Biochemist: The target is a ferroxidase from Dikarya: MDEYHALSDKAMDDILATLEEVVETRGNTNHEVDYHSGVLTLHLGQSGTYVINKQPPNKQIWLSSPISGPKRYDYHEETRTWVYSRDNRTLDGLLSEELSTIFGEPIKFSLD

The starting minibinder is: PPLSPEERKRRVEELKKKFLKAMPNMSEEMKKDYLEMFEGMAEYYPDIDPLELFMLVLEPQEGKEGEYGKEVRKLFKELEQ

A model of the two together, with the target as the first chain:
């Protein structure tokens, strides 16, 4: 369990840092990121809202996307990535792809 | 005052029923995904009111144009009553 919290806290902190930079450099007054008590919310005005949260009982990170809906990520030690088993995509890959589309320019997340 | 555990459980079940009534055209898979997310958050975050968690789970759809945004906005308006 302590290992899960170390890995998930790092992932959430890395996501937050990247989102704060994106909102600061490319956002407007309708864009806001907040992280409190393991729950991260990203408000993108008319583009919608992302919710990303730790779910320790499942040892997962859960994401709700305004574009692709709910996802549940497991940590894979061999690749050092958070992967959703249903589509085999990574958390950072999903965020990179969807936010690049929303902002109309390349945005890259790296969670390692 | 915070809800008792029994009141909290009843409120969670009430919100689940309202969600199901509000989303008749959502696929069964997606309904299951949202309900499991809401239930899991309600269990793990006991200090957060179930209504707040319910709205957080569905908020990604509220501002979205298209498929479920209108249903979510209507549901949120009804819950403010």

Structural biologist: Every structure and binding outcome here is predicted by computation, not measured.

Biochemist: The first design has arginine in place of binder Lys32, which has no steady target contact, and tryptophan in place of Gln61, which grazes target Ser65 and Pro66. What happens?

Structural biologist: Predicted affinity is about level, so the starting binder remains the template, our best so far. Trp61 rests against target Pro66, and binder Pro60 gains a backbone hydrogen bond with target Thr49, without evident benefit.

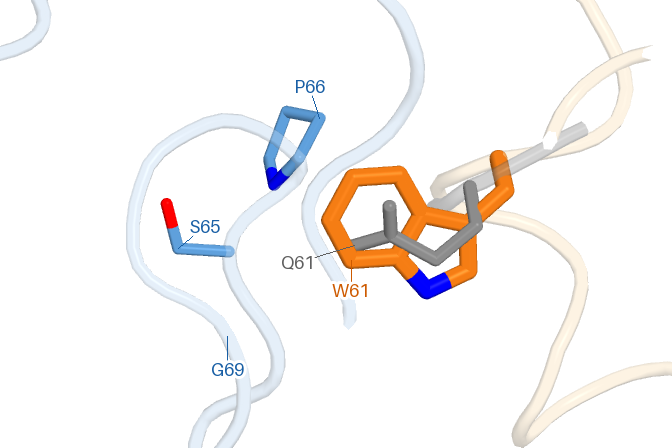
Tryptophan (orange) in place of Gln61 (gray), with target Ser65, Pro66 and Gly69 in blue. In every panel, a dashed line is a polar contact in that particular model; the text follows the consensus of the predictions, so the two can differ.

Biochemist: What about leucine in place of both Glu29 and Lys64? Glu29 forms a salt bridge with target Arg86, while Lys64 hydrogen-bonds to the target backbone at Pro66 and Ile67.

Structural biologist: The design ties with the template by the score and is set aside. Leu29 lies against target Arg86 and Leu64 against Pro66, so nonpolar contact may offset the lost polar bonds.

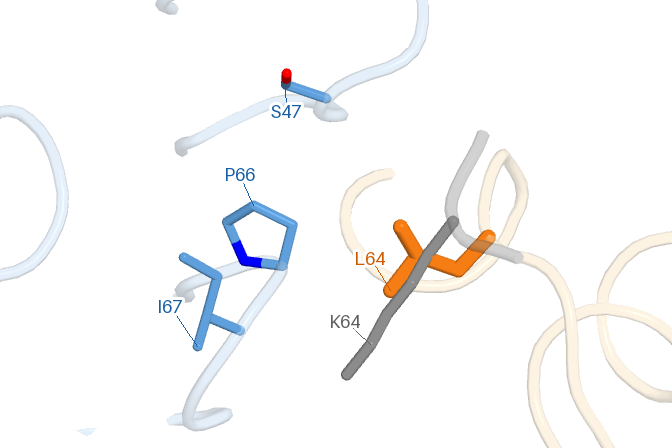
Leucine in place of Lys64, with target Ser47, Pro66 and Ile67.

Biochemist: And leucine in place of both Tyr34, which touches target Pro70, and Met55, which lacks a target partner?

Structural biologist: Predicted affinity rises, making this the template. Neither leucine holds a target contact, but binder Met30 now meets target Pro70, while Lys64 loses its packing against target Pro66. The helices may settle differently, though neither replacement can be credited alone.

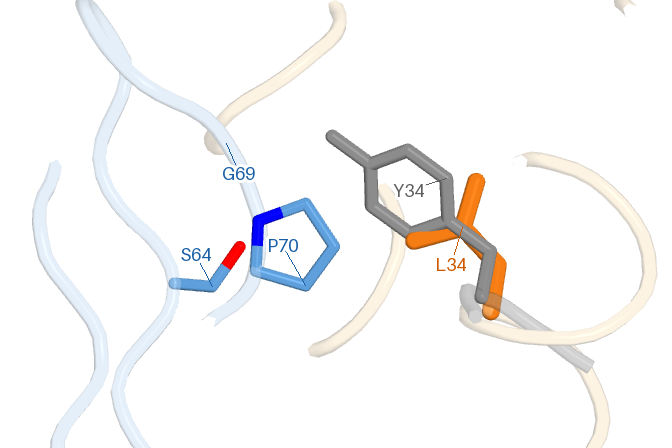
Leucine in place of Tyr34, with target Ser64, Gly69 and Pro70.

Biochemist: Next come glutamate in place of Tyr44 and leucine in place of Tyr45. Tyr44 covers target Pro56 and Pro57; Tyr45 touches target Gly38 and Val39 and hydrogen-bonds to the backbone of Gly38 and Lys54.

Structural biologist: There is a large predicted loss, and the template stands. The binder cannot be placed reliably, so new contacts are unknown. Aromatic rings probably suit the proline surface, and leucine lacks tyrosine's hydrogen-bonding hydroxyl.

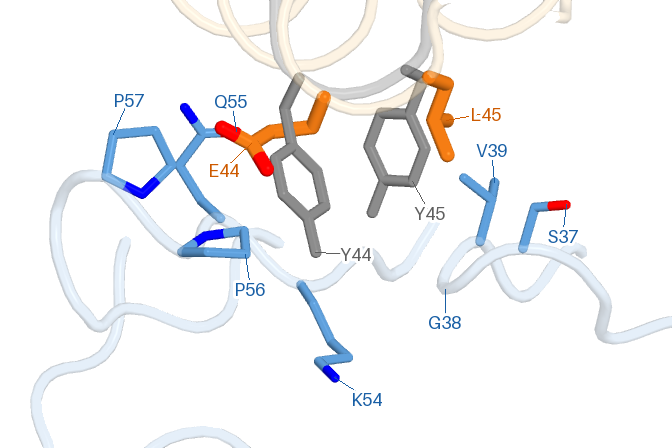
Glutamate in place of Tyr44 and leucine in place of Tyr45, with target Gly38, Val39, Lys54, Pro56 and Pro57.

Biochemist: Suppose leucine in place of Tyr45 comes with lysine in place of Glu36, tyrosine in place of Leu56 and arginine in place of Lys64. Glu36 pairs with target Arg72, Leu56 skims target Val39, Thr41 and Val51, and Lys64 bonds to the target's Ile67 backbone.

Structural biologist: This is expected to be a much weaker binder and is dropped. Its binding geometry is uncertain. Repulsion from target Arg72, crowding at binder position 56 or losing Tyr45 could each contribute.

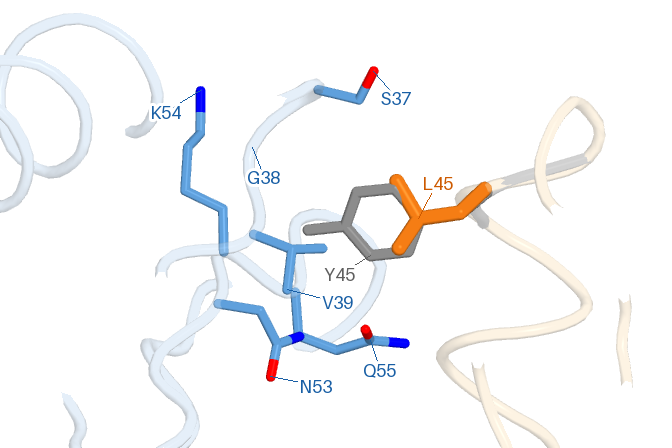
Leucine in place of Tyr45, overlaid on the template's pose, with target Gly38, Val39 and Lys54.

Biochemist: How about tryptophan in place of Tyr45, with aspartate in place of Glu59, which hydrogen-bonds to target Thr49?

Structural biologist: Predicted affinity falls steeply, leaving the template unchanged. No dependable arrangement emerges. Tryptophan may be unable to reproduce tyrosine's bonds to the target backbone, but the shorter aspartate could also matter.

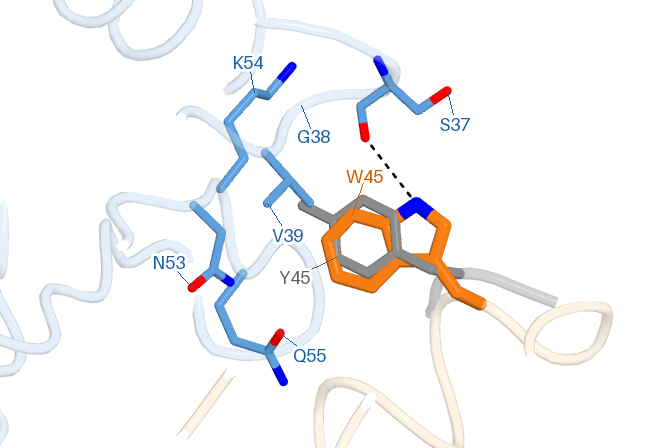
Tryptophan in place of Tyr45, with target Gly38, Val39 and Lys54.

Biochemist: What of proline in place of Gly40, whose backbone bonds to target Gln55, and isoleucine in place of the lightly contacting Leu56?

Structural biologist: The design is far inferior by the score and is discarded. Its position on the target is unresolved. Proline probably distorts the second helix, although isoleucine's branching might also disturb the third.

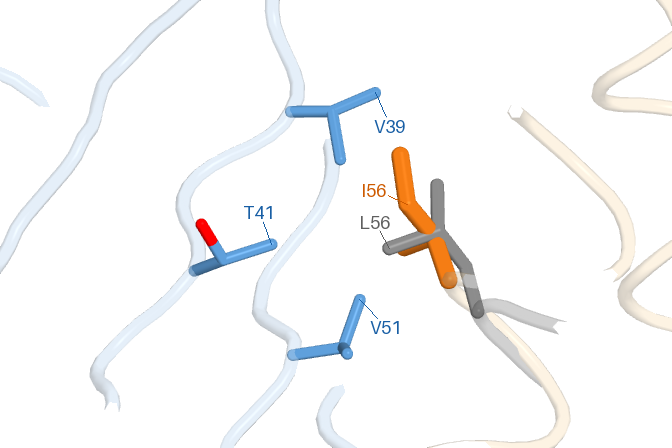
Isoleucine in place of Leu56, with target Val39, Thr41 and Val51.

Biochemist: Now take valine in place of both Leu51, in the third helix, and Gly63, in the following loop. Neither original residue consistently reaches the target.

Structural biologist: A predicted gain makes this the template. Val51 stays off the interface, while Val63 brushes target Gln46, Ser47, Gly48 and Pro66. It may add nonpolar surface or stiffen the loop, though its effect is not isolated.

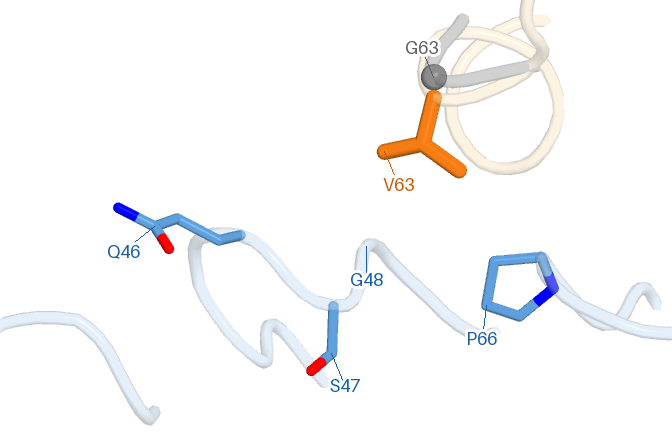
Valine in place of Gly63, with target Gln46, Ser47, Gly48 and Pro66.

Biochemist: What follows from glycine in place of Pro1, threonine in place of Ser4, valine in place of Met23 and alanine in place of Asn25? All are loop positions without lasting target contacts.

Structural biologist: This is expected to be a stronger binder and becomes the template. The new residues do not engage the target either, so contacts leave the gain unexplained.

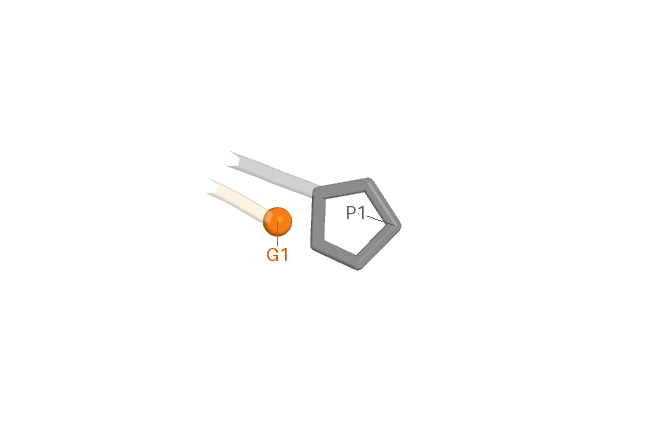
Glycine in place of Pro1, with no target residue close enough to show.

Biochemist: Consider aspartate in place of Glu29, isoleucine in place of Tyr44, glycine in place of Leu56 and arginine in place of Val63. On the target, the originals respectively meet Arg86, cover Pro56 and Pro57, skim the Val39 patch and touch Pro66.

Structural biologist: Predicted affinity falls sharply, so the template stays. Without a trustworthy complex, I can only suspect the missing Tyr44 ring or a helix loosened by glycine.

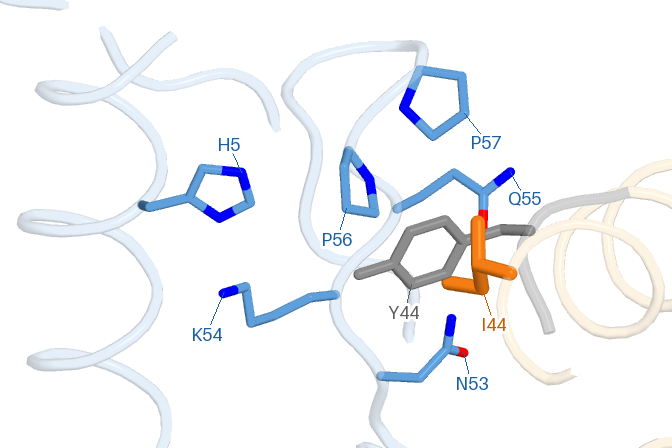
Isoleucine in place of Tyr44, with target Gln55, Pro56 and Pro57.

Biochemist: And leucine in place of Met30, which leans on target Pro70, plus glutamate in place of Pro46, a loop residue without a target partner?

Structural biologist: The design is superior by the score, and both replacements enter the template. Leu30 keeps the Pro70 contact, and binder Met41 now nestles against target Asn53 and Trp62. Either replacement might help seat the second helix.

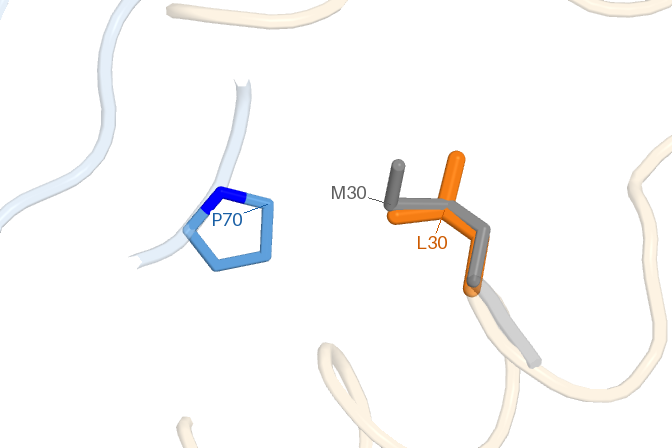
Leucine in place of Met30, with target Pro70.

Biochemist: What about proline in place of loop residue Glu65 and alanine in place of Tyr68 in the fourth helix? Neither has a regular target contact.

Structural biologist: Predicted affinity rises, and this becomes the template. Both positions remain off the interface, and binder Lys64 loses its hydrogen bonds to target Pro66 and Ile67. Contacts do not explain the gain; perhaps proline steadies the loop.

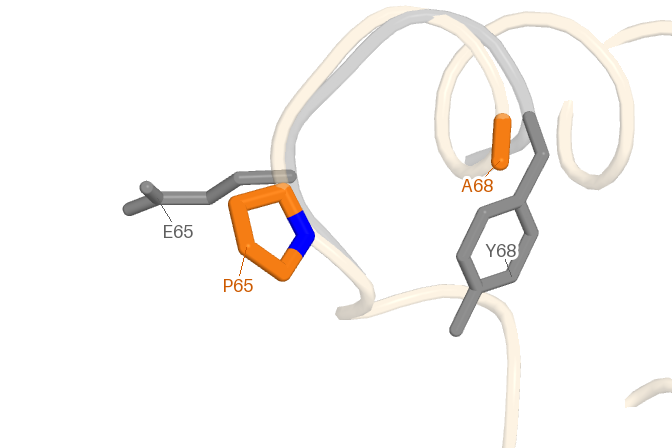
Proline in place of Glu65 and alanine in place of Tyr68, with no target residue near enough to draw.

Biochemist: Next is glutamine in place of Glu29, the partner of target Arg86, with glutamate in place of Tyr45, which still bonds to target Gly38 and Lys54.

Structural biologist: The predicted loss is large, and neither is kept. Gln29 only grazes target Arg86, and Glu45 hydrogen-bonds to target Ser37 instead. Binder Gln61 gains a bond to target Ser64, but Asp33 loses its bond to target Arg72, and Met41 leaves target Trp62. Since an earlier design tolerates losing the Glu29 salt bridge, removing Tyr45 is the likelier cause.

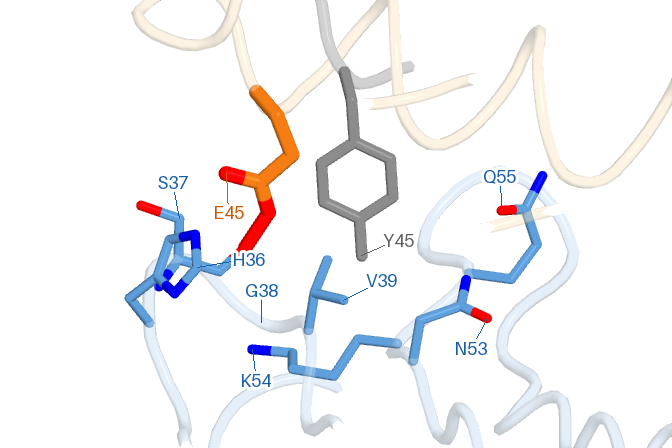
Glutamate in place of Tyr45, with target Ser37, Gly38, Val39 and Lys54.

Biochemist: How do serine in place of Glu59 and threonine in place of Pro60 fare? Glu59 hydrogen-bonds to target His43 and Thr49, and Pro60 sits against target Thr49, Val51 and Ser64.

Structural biologist: Predicted affinity hardly moves, so the template holds. Ser59 just reaches target Thr49, while Thr60 touches target Val51 and hydrogen-bonds to Ser64. Binder Met37, Tyr45 and Leu56 gain packing as Val63 loses it, so the changes may cancel.

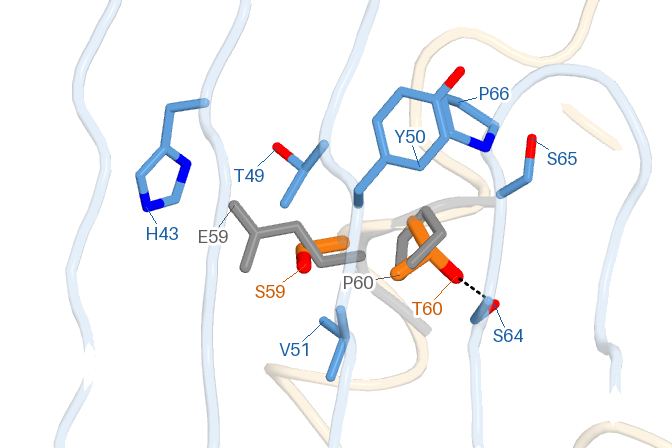
Serine in place of Glu59 and threonine in place of Pro60, with target His43, Thr49, Val51 and Ser64.

Biochemist: What about phenylalanine in place of Leu34, which is off the interface, and aspartate in place of Tyr44, over target Pro56 and Pro57?

Structural biologist: This is expected to be a far weaker binder and is not retained. No reliable docking results. A short, charged side chain probably suits those nonpolar prolines poorly, though Phe34 may contribute.

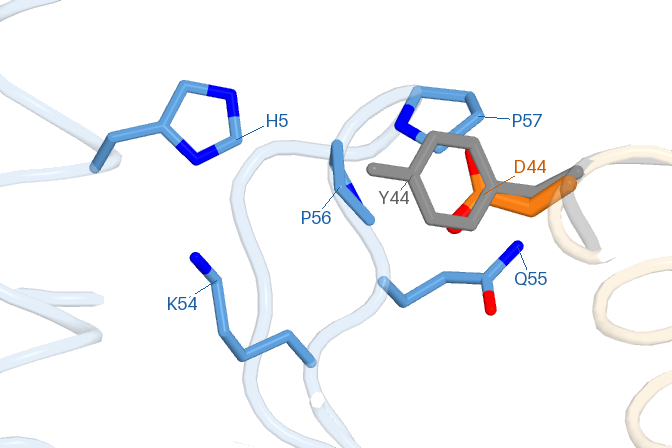
Aspartate in place of Tyr44, with target Gln55, Pro56 and Pro57.

Biochemist: Take alanine in place of Leu30, isoleucine in place of Met37, valine in place of Leu56 and glutamate in place of Gln61. Leu30 and Met37 share target Pro70, Met37 also meets target Trp62, and the others make only glancing contact.

Structural biologist: By the score it is far inferior, so the template remains. Its placement is doubtful, but shorter side chains may leave target Pro70 and Trp62 poorly covered.

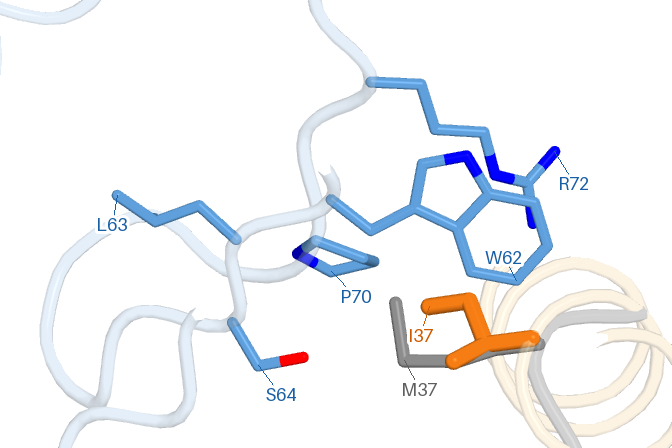
Isoleucine in place of Met37, overlaid on the template's pose, with target Trp62 and Pro70.

Biochemist: And phenylalanine in place of that same Met37, with glutamate in place of Lys17 and arginine in place of both Glu52 and Lys64? Only Met37 steadily touches the target.

Structural biologist: There is no clear predicted gain or loss, and the template is unchanged. Phe37 contacts target Trp62, Leu63, Pro70 and Arg72, suggesting room for a ring, while the other new residues stay clear. Binder Gln61 gains a hydrogen bond to target Ser64, and Asp33 loses its bond to target Arg72.

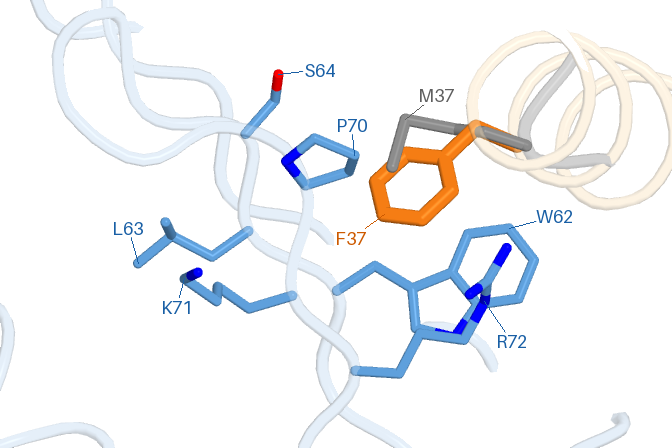
Phenylalanine in place of Met37, with target Trp62, Leu63, Pro70 and Arg72.

Biochemist: What about glycine in place of Ala25 and arginine in place of Glu52, both without target partners?

Structural biologist: Predicted affinity stays about the same, and neither is adopted. The new residues also lack steady target contacts, which may be why.

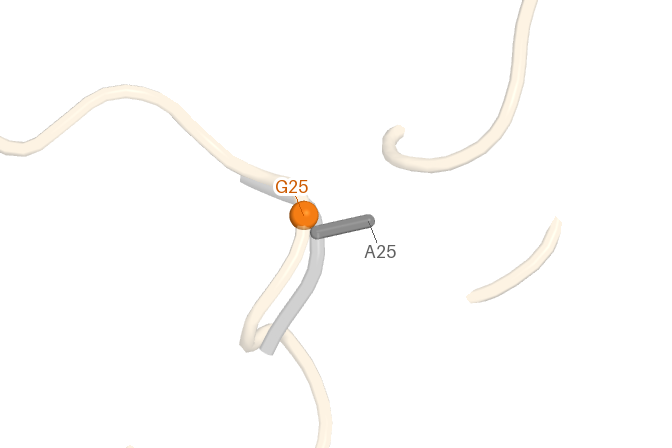
Glycine in place of Ala25, with no target residue close enough to show.

Biochemist: Which design comes out best overall?

Structural biologist: The template carrying Gly1, Thr4, Val23, Ala25, Leu30, Leu34, Glu46, Val51, Leu55, Val63, Pro65 and Ala68. It is expected to be a much stronger binder than the start, and its interface is confidently modelled: GPLTPEERKRRVEELKKKFLKAVPAMSEELKKDLLEMFEGMAEYYEDIDPVELFLLVLEPQEVKPGEAGKEVRKLFKELEQ

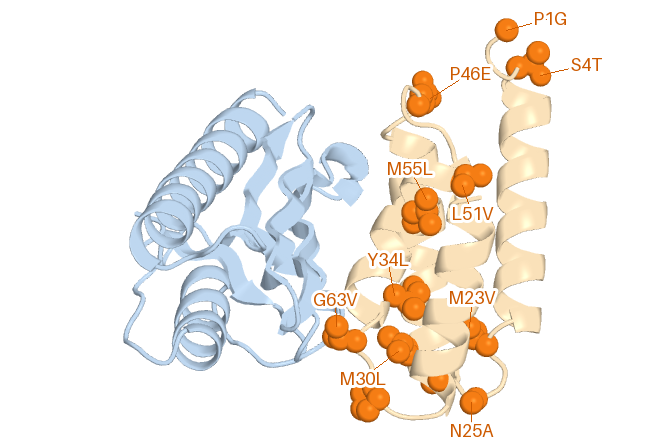
The final complex, with the target pale blue, the binder pale orange and side chains that differ from the start as orange spheres.

Biochemist: So what does this target want from a binder?

Structural biologist: The predictions favor tyrosines at binder positions 44 and 45, the first covering target Pro56 and Pro57, the second bonding to the target backbone at Gly38 and Lys54. They favor nonpolar side chains at binder positions 30, 37 and 41 over target Pro70, Trp62 and Asn53, and retain Gly40 beside target Gln55. Acidic Glu29 and Glu36 pair with target Arg86 and Arg72, while Glu59, Pro60 and Val63 line the target surface around Thr49, Ser64 and Pro66. Binder positions 29, 37, 59 and 60 allow some variation.

The predictions argue against replacing either tyrosine and, less certainly, against proline at 40, a positive charge at 36 or trimming the nonpolar side chains. Every design that alters Leu56 also shows a large predicted loss, despite that residue's light contact. Replacements always come in groups, so these assignments remain inferences. The predicted gains come from keeping the central contacts while adjusting the rim and the binder's own framework.